The target is UPF0102 protein D7U36_12575, from Propionibacteriaceae.

Target sequence: MSTGSADTRSLGRRGEDLAADYLERLGWRILDRNWRCSAGEVDLVAHDPGEDAVVLVEVKYRTGTGYGSPLEAITHTKRRHLRAVCGAWLRGHRAGLAAGTRVRVDALGIVKTPGRRAEFTHVRGLA

Starting minibinder sequence: NREREIKKREKQHEKLAKKNPKLKRDVEKLKREMKRKGLSPKEQRARLFRLYDAYLQEEFQKEQ

Modelled complex:
């Protein structure tokens, strides 16, 4: 049954693809997408070469003419969950990281209004 | 491998600054500030990359 599941997944993939394009334009390398653990999930994992850091990136994508930053949807509870996901990621990947590699969480807000360019808000060090 | 990634990015940064006089001035200003403060090479790279990232964000925004 085509209930819009594909449409919903396509919209979510649209936001994630825009975020990946943005990060790659900065010269970051995408390491993983939709990484999951018992504590939760994160949209993207990337490497920031300037700071030699692995960055877990939470993406908030909004279409339309709504007001306010899409990042306002990142609640205190979500920040706590992202911190837990970051810890889990580090524990599972520590052996494969070069010594001294830092791990960080960022948020990336994207607003796409039809007929207009997408607008990006990048908050470094959310958790 | 990280060193190659960093050098590749720095080369791209040089090309960007050649095309953008304001960025070139901002980079020169930042370099003077960091020299005055005695920041380590790693700290200097992080700050420079962040400055270039801001300009790249603006360019990417305009292209979308």
């Amino acid at each position: 049954m085509s209930t819009g599941s594909a449409d919903t997944r396509s919209l979510g993939r649209r936001g994630e693809d825009l975020a990946a394009d943005y990060l790659e334009r900065l010269g970051w390398r995408i390491l993983d997408r939709n990484w999951r653990c018992s504590a939760g999930e994160v949209d993207l994992v990337a490497h920031d070469p300037g700071e030699d850091a692995v960055v877990l990136v939470e993406v908030k994508y909004r279409t339309g003419t709504g007001y306010g930053s899409p990042l306002e949807a990142i609640t205190h509870t979500k920040r706590r969950h992202l911190r837990a996901v970051c810890g889990a990621w580090l524990r599972g990947h520590r052996a494969g990281l070069a010594a001294g590699t830092r791990v960080r969480v960022d948020a990336l807000g994207i607003v796409k209004t039809p007929g207009r360019r997408a607008e990006f808000t990048h908050v470094r060090g959310l958790a | 491998n990280r060193e190659r990634e960093i050098k590749k990015r720095e080369k791209q940064h040089e090309k960007l600054a050649k095309k953008n006089p304001k960025l070139k001035r901002d980079v020169e200003k930042l370099k003077r500030e960091m020299k005055r403060k005695g920041l380590s090479p790693k700290e200097q790279r992080a700050r420079l990359f962040r400055l270039y990232d801001a300009y790249l964000q603006e360019e990417f925004q305009k292209e979308q």

Every structure here, and every gain, loss or lack of change in binding, is a computational estimate rather than a measurement.

The first variant changes the binder's isoleucine 6 to phenylalanine and glutamate 63 to tryptophan. Ile6, in the first helix, grazes the target's Pro49, while Glu63, in the third, forms a salt bridge with the target's Arg25. The binder's predicted hold is much weaker, and both mutations are dropped. No reliable bound structure emerges. Tryptophan cannot supply the salt bridge, but either bulky ring could be responsible.

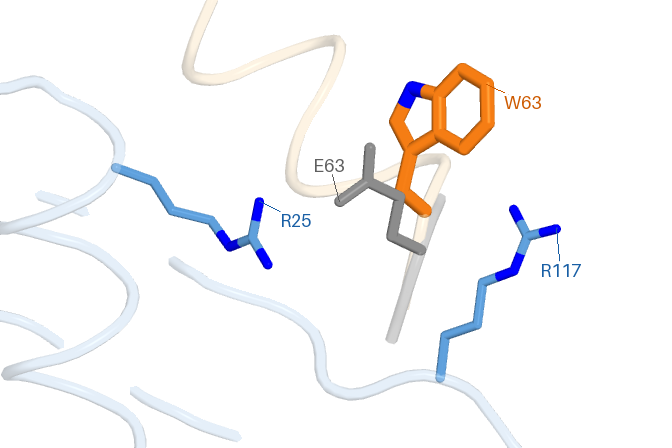
Glutamate 63 to tryptophan near the target's Arg25 and Arg117, with the old side chain gray, the new one orange and target residues blue. Dashes in these pictures mark polar contacts in a single prediction; the discussion ignores those that don't recur across predictions.

Next comes glutamine 64 to lysine, at the binder's tip, where the glutamine brushes the target's Leu18, Arg117, Ala118 and Phe120. Predicted binding falls sharply, so glutamine stays. The model cannot place this variant with confidence. A positive charge near Arg117 may be unwelcome, though such light contacts hardly explain so large an effect.

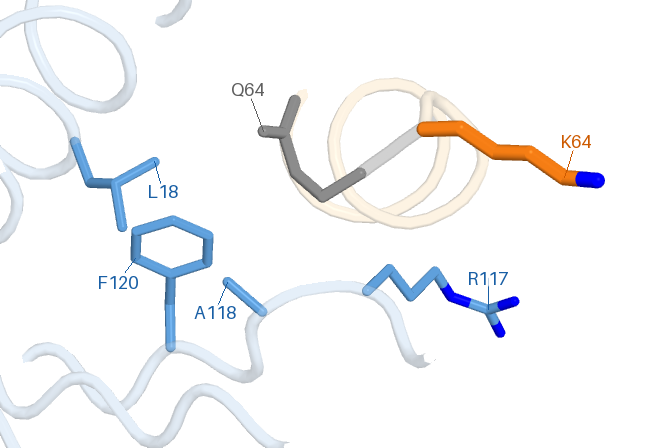
Glutamine 64 to lysine beside the target's Leu18, Arg117, Ala118 and Phe120.

Glutamine 57 to arginine alters a third-helix residue that lies against the target's Tyr22 and hydrogen bonds to both it and the backbone of Phe120. The computed verdict is improved binding, and this becomes the working design. Arginine keeps the backbone bond and rests against both aromatic rings, while the binder's Gln64 gains a bond to the target's Lys112. The hydrogen bond to Tyr22 is lost, which suggests it was dispensable.

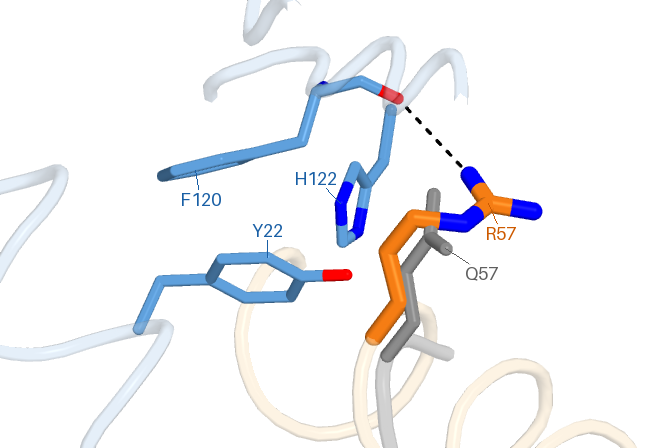
Glutamine 57 to arginine with the target's Tyr22, Phe120 and His122.

Glutamate is then tried at position 60. Phenylalanine 60 to glutamate replaces a third-helix ring nestled among the target's Asp21, Tyr22, Arg25 and Phe120. Relative to the working design, this is predicted to be a far poorer binder, and it is discarded. There is no dependable bound structure. The likely cost is losing a broad nonpolar surface and putting a negative charge in its place, close to Asp21.

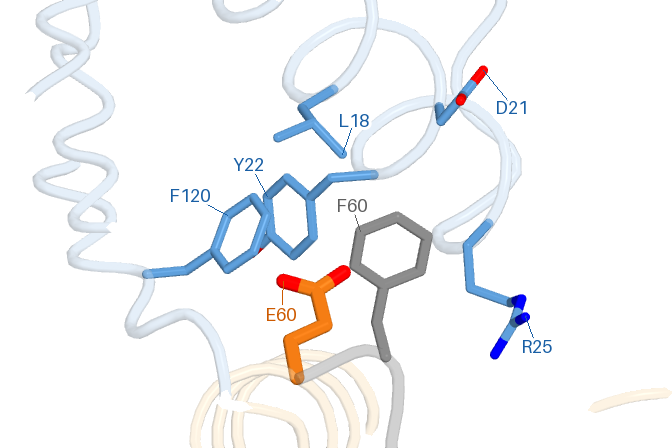
Phenylalanine 60 to glutamate, overlaid on the earlier design's pose, among the target's Leu18, Asp21, Tyr22, Arg25 and Phe120.

Lysine 42 to arginine is paired with aspartate 53 to asparagine, both in the third helix. Lys42 sits near the target's like-charged Arg102, and Asp53 touches its Leu26 and forms a salt bridge with its Arg124. The pair leaves predicted binding about where it was and is not adopted. Arg42 reaches the target's Asp52 and the backbone of Glu51 and Gly100, while Asn53 gives up the salt bridge. The gain and loss may cancel, or neither may matter much.

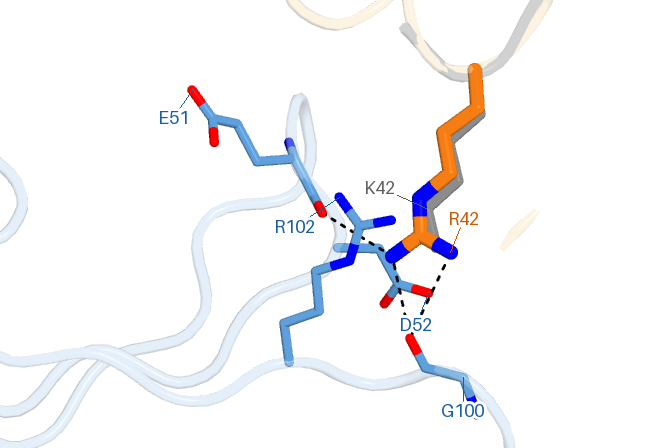
Lysine 42 to arginine near the target's Glu51, Asp52, Gly100 and Arg102.

The next variant combines arginine 2 to phenylalanine with glutamine 61 to glutamate. Arg2, in the binder's opening loop, makes a salt bridge with the target's Asp52 and a hydrogen bond to Thr101. Gln61, in the third helix, touches the target's Glu119 and Phe120 and bonds to the latter's backbone. With both mutations, the binder is expected to hold on more firmly, and the working design takes them up. Phe2 settles against the target's Leu31 and His47, and the binder's Ile6 now meets Asp52. Glu61 keeps the backbone bond. Covering nonpolar surface may be worth more than an exposed salt bridge, though the credit cannot be divided.

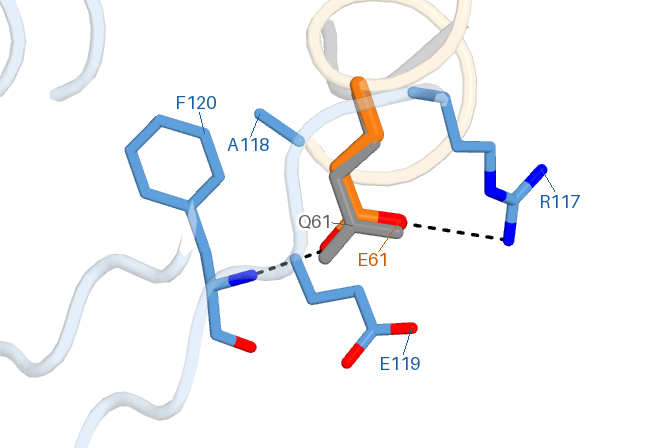
Glutamine 61 to glutamate beside the target's Arg117, Ala118, Glu119 and Phe120.

Phenylalanine 2 to leucine now arrives with glutamate 58 to isoleucine. Phe2 rests on the target's Leu31 and His47, while Glu58 has no lasting contact. The modelled hold is essentially unchanged, so the working design stands. Leu2 shifts to the target's Pro49 and Asp52, which the binder's Ile6 stops touching, and Ile58 stays clear of the interface. An aromatic ring does not seem essential at position 2.

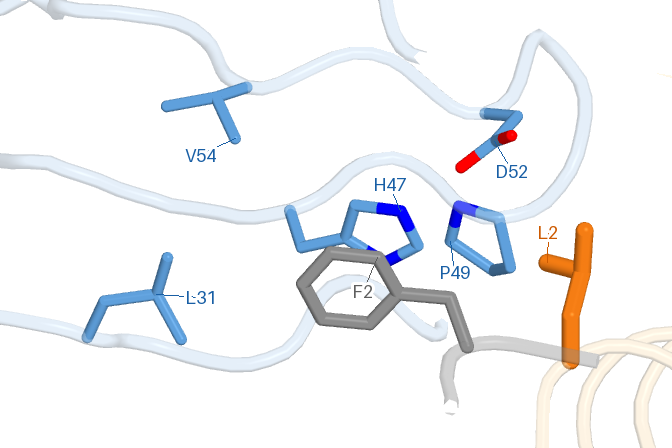
Phenylalanine 2 to leucine among the target's Leu31, His47, Pro49, Asp52 and Val54.

Lysine 42 to arginine returns, this time with phenylalanine 49 to methionine. Lys42 currently has no steady partner, and the binder's Phe49, also in the third helix, covers the target's Pro49 and Gly50. Computed binding drops steeply, and neither mutation is kept. Arg42 bonds to the backbone of the target's Glu51 but sits near Arg102, and Met49 touches only Gly50. Since Arg42 appeared in a neutral variant, suspicion leans toward losing the flat ring over the proline.

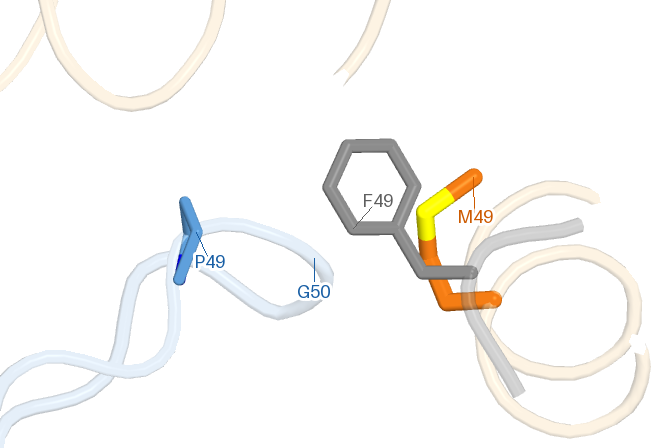
Phenylalanine 49 to methionine at the target's Pro49 and Gly50.

Arginine 50 to leucine is tested with glutamate 61 to glutamine. Arg50, in the third helix, forms a salt bridge with the target's Glu51, and Glu61 touches its Ala118 and Phe120, bonding to the Phe120 backbone. The predicted verdict is greatly reduced binding, and the pair is rejected. The model finds no convincing way to dock it. Glutamine served at position 61 in earlier designs, so removing the charge at 50 is the likelier cause.

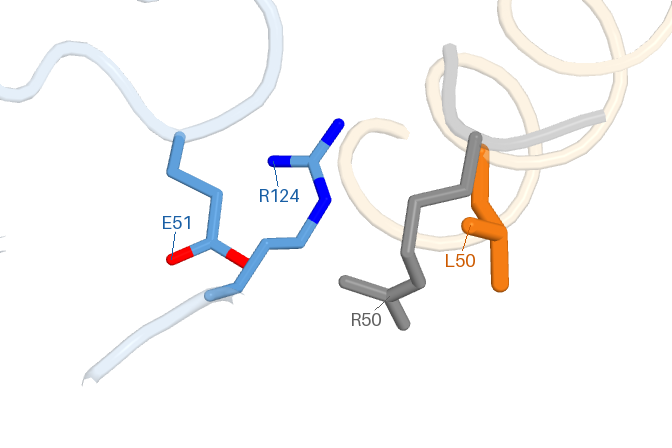
Arginine 50 to leucine, overlaid on the earlier design's pose, near the target's Glu51 and Arg124.

Another variant takes arginine 57 to lysine and glutamate 61 to arginine. Arg57 lies against the target's Tyr22 and Phe120, and Glu61 holds the Phe120 backbone. The result is modelled as a much poorer binder than the working design, which is retained. Lys57 moves to the target's Tyr22 and Leu26, and Arg61 trades the backbone bond for a salt bridge with Glu119. Both leave Phe120, and the new charge pair apparently does not compensate.

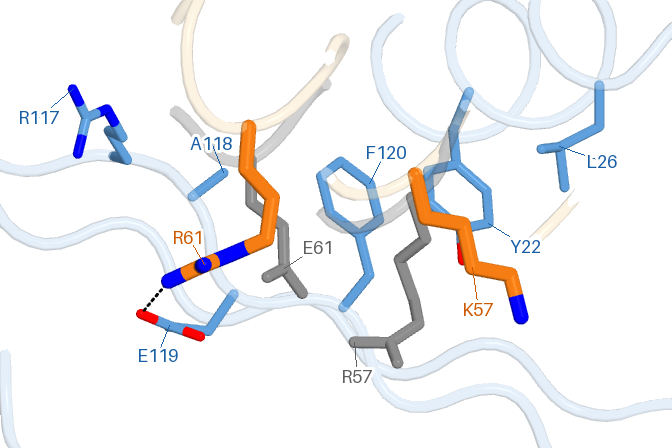
Arginine 57 to lysine and glutamate 61 to arginine, with the target's Tyr22, Leu26, Glu119 and Phe120.

Glutamate 5 to aspartate and glutamate 61 to aspartate each shorten a side chain by one carbon. Glu5, in the first helix, pairs with the target's Arg29, while Glu61 bonds to the backbone of its Phe120. Together they shift predicted binding strongly downward and are set aside. Asp5 keeps its salt bridge and adds a bond to the target's His47. Asp61 loses Phe120, bonding to Arg117 through its own backbone, and the binder's Phe60 slips off Leu18 and Asp21. Aspartate may simply be too short at 61.

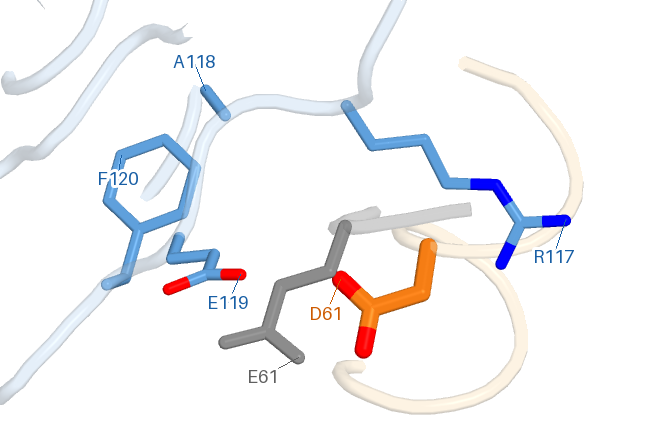
Glutamate 61 to aspartate beside the target's Arg117, Ala118, Glu119 and Phe120.

Arginine 50 to lysine comes with lysine 62 to glutamate. Arg50 pairs with the target's Glu51, and Lys62, late in the third helix, only skims its Arg117. With these changes the binder is expected to grip less firmly, so neither is carried forward. Lys50 preserves the salt bridge and touches the target's Arg124, and Glu62 gains a salt bridge with Arg117. These favorable-looking contacts do not explain the decline.

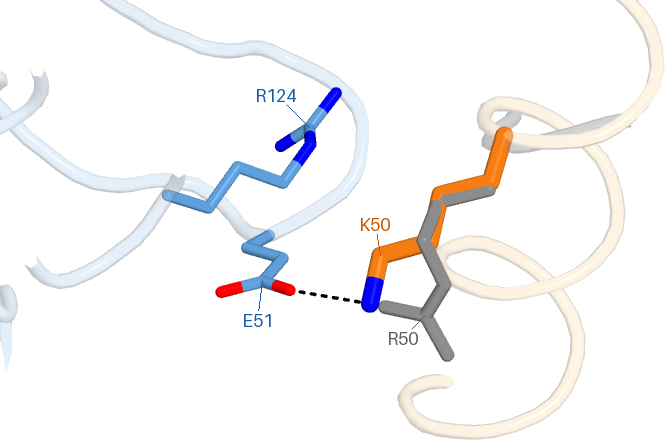
Arginine 50 to lysine near the target's Glu51 and Arg124.

Phenylalanine 2 to tyrosine adds a hydroxyl to the ring lying on the target's Leu31 and His47. The predicted hold is weaker, and phenylalanine stays. Tyr2 keeps His47 but leaves Leu31, while the binder's Ile6 and Phe49 lose the target's Asp52 and Pro49, respectively. Leucine was tolerated despite similar losses, so the trouble may be the polar hydroxyl itself, which finds no hydrogen-bond partner on the target.

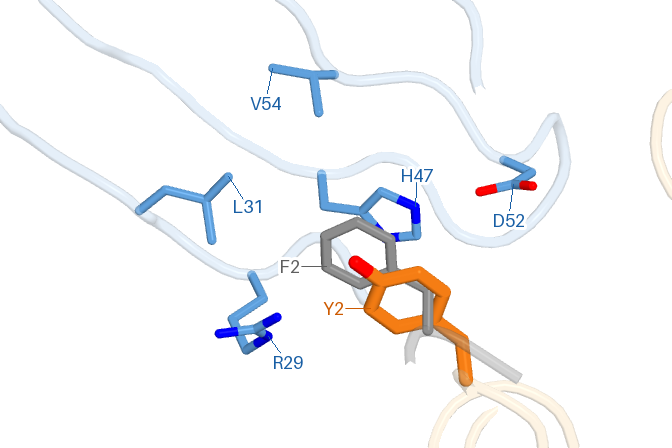
Phenylalanine 2 to tyrosine among the target's Arg29, Leu31, His47, Asp52 and Val54.

Phenylalanine 60 to leucine keeps a nonpolar side chain where the ring now spans the target's Leu18, Asp21, Tyr22, Arg25 and Phe120. Modelled binding goes down a long way, and the mutation is dropped. Leucine reaches only Tyr22 and Arg25, and the binder's Glu61 loses its bond to the Phe120 backbone. Being hydrophobic is apparently not enough, and the ring's size and flatness probably help seat its neighbors too.

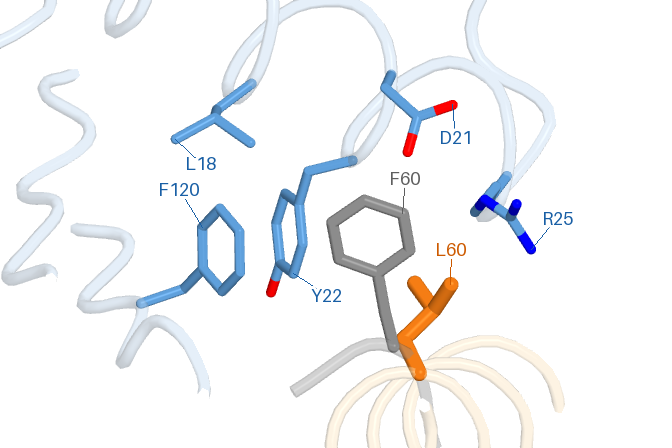
Phenylalanine 60 to leucine among the target's Leu18, Asp21, Tyr22, Arg25 and Phe120.

Glutamine 12 to serine is combined with arginine 57 to alanine. Gln12, in the first helix, makes no persistent contact, while Arg57 leans on the target's Tyr22 and Phe120. The computed verdict is better binding, and both mutations enter the working design. Ser12 remains off the interface, Ala57 still touches Tyr22, and the binder's Asp53 gains a hydrogen bond to the target's Trp28. A small, helix-favoring alanine may let the helix settle more comfortably, though its effect is not separated from the serine's.

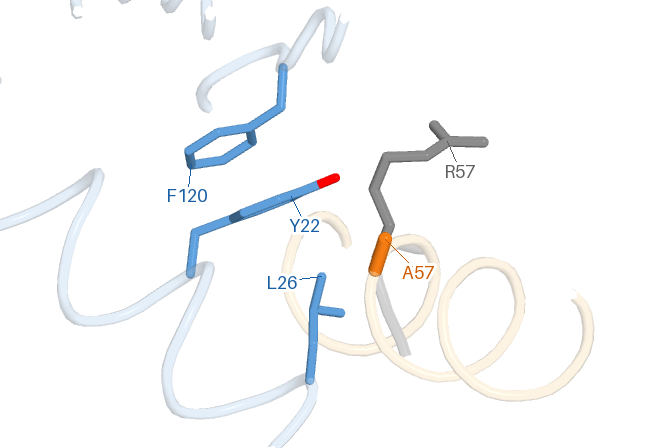
Arginine 57 to alanine with the target's Tyr22, Leu26 and Phe120.

Glutamate 59 to asparagine is tried alongside glutamate 61 to aspartate. Glu59, in the third helix, makes glancing contact with the target's Arg25, and Glu61 still bonds to its Phe120 backbone. Against the working design, this is predicted to be a far weaker binder, and it is not kept. Asn59 has no steady contact, and Asp61 turns to the target's Arg117 and Ala118. Both Asp61 variants lose the Phe120 bond, which strengthens the case for side-chain length, although each carries a second mutation.

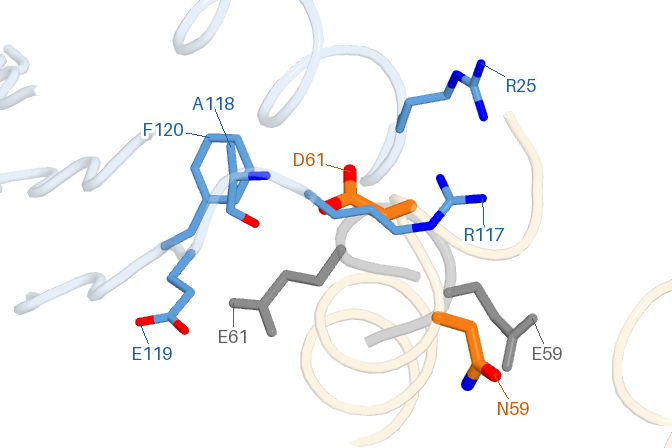
Glutamate 59 to asparagine and glutamate 61 to aspartate, with the target's Arg25, Arg117, Ala118 and Phe120.

Phenylalanine 49 to tyrosine and phenylalanine 60 to tyrosine put hydroxyls on two binder rings. The first covers the target's Pro49 and Gly50, and the second sits in the patch around its Tyr22 and Phe120. The pair shifts predicted binding heavily for the worse and is discarded. Most ring contacts survive, but Tyr60 loses the target's Leu18 and the binder's Asp53 loses Trp28. Burying a hydroxyl may be costly at either site, though the contacts explain little of so large a drop.

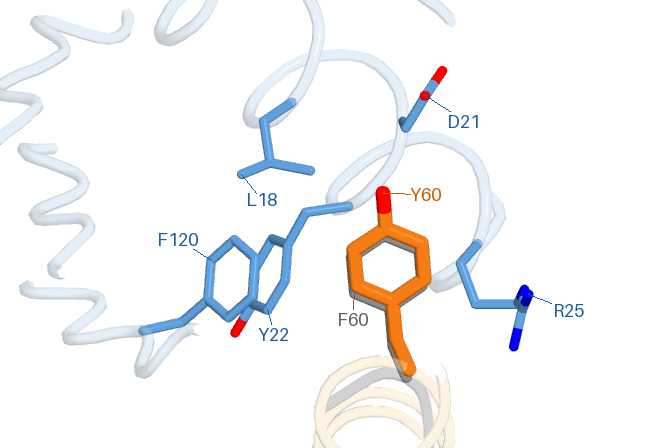
Phenylalanine 60 to tyrosine among the target's Leu18, Asp21, Tyr22, Arg25 and Phe120.

Isoleucine 6 to glutamine is paired with leucine 56 to tryptophan. Ile6 rests against the target's Pro49 and Asp52, and Leu56, in the third helix, against its Leu26. With these mutations the binder is expected to hold less tightly, so the working design is unchanged. Gln6 bonds to the Pro49 backbone but leaves Asp52, and Trp56 extends to the target's Arg25. The binder's Arg9 also moves off Pro49 to bond with the Arg25 and Leu26 backbone. The added bonds and bulk may not make up for disturbing a snug nonpolar fit.

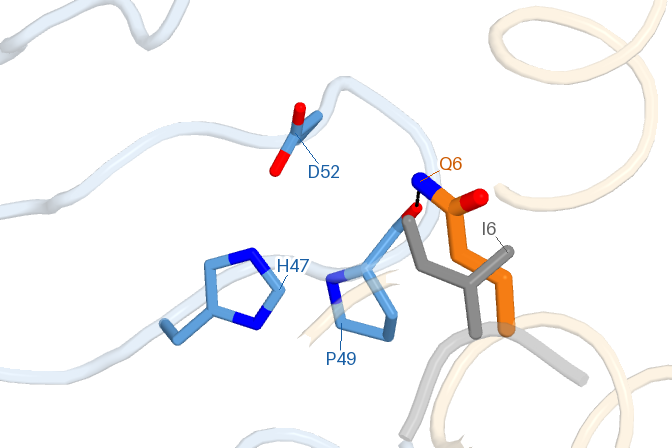
Isoleucine 6 to glutamine near the target's His47, Pro49 and Asp52.

The best design overall carries arginine 2 to phenylalanine, glutamine 12 to serine, glutamine 57 to alanine and glutamine 61 to glutamate. It is predicted to bind far better than the starting design, with a confidently modelled interface.

Final sequence: NFEREIKKREKSHEKLAKKNPKLKRDVEKLKREMKRKGLSPKEQRARLFRLYDAYLAEEFEKEQ

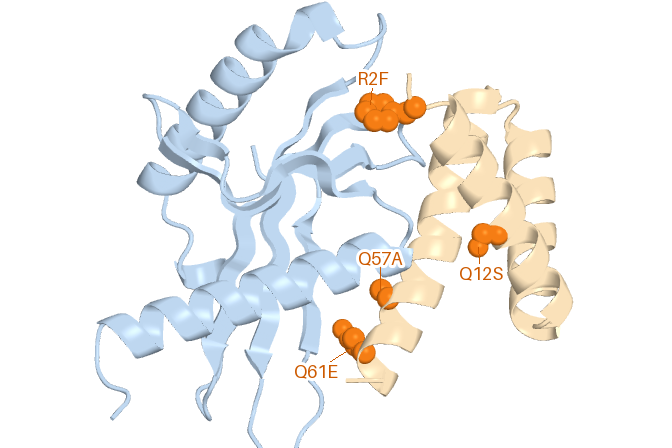
The final complex, with the target pale blue, the binder pale orange and side chains that differ from the start as orange spheres.

The predictions favor a binder whose third helix carries most of the interface. The clearest preference is for phenylalanine at binder position 60, against the target's Leu18, Asp21, Tyr22, Arg25 and Phe120. Position 61 appears to need the reach of glutamate or glutamine to bond with the Phe120 backbone, while alanine suffices at 57, beside Tyr22. Paired mutations suggest, less directly, keeping Phe49 over the target's Pro49 and Gly50, Leu56 on its Leu26, and Arg50 near its Glu51 and Arg124. The best design also retains Glu63 opposite the target's Arg25, and Gln64 at the tip.

Near the binder's other end, the predictions favor a nonpolar phenylalanine or leucine at position 2, with Ile6 against the target's Pro49 and Glu5 paired with its Arg29. They argue against leucine or glutamate at 60, lysine at 64 and tyrosine at 2, and more tentatively against aspartate or arginine at 61 and tyrosine at 49 or 60. New salt bridges are no guarantee of better predicted binding here, and preserving the ring contacts and the bond to the target's Phe120 backbone looks like the safer priority.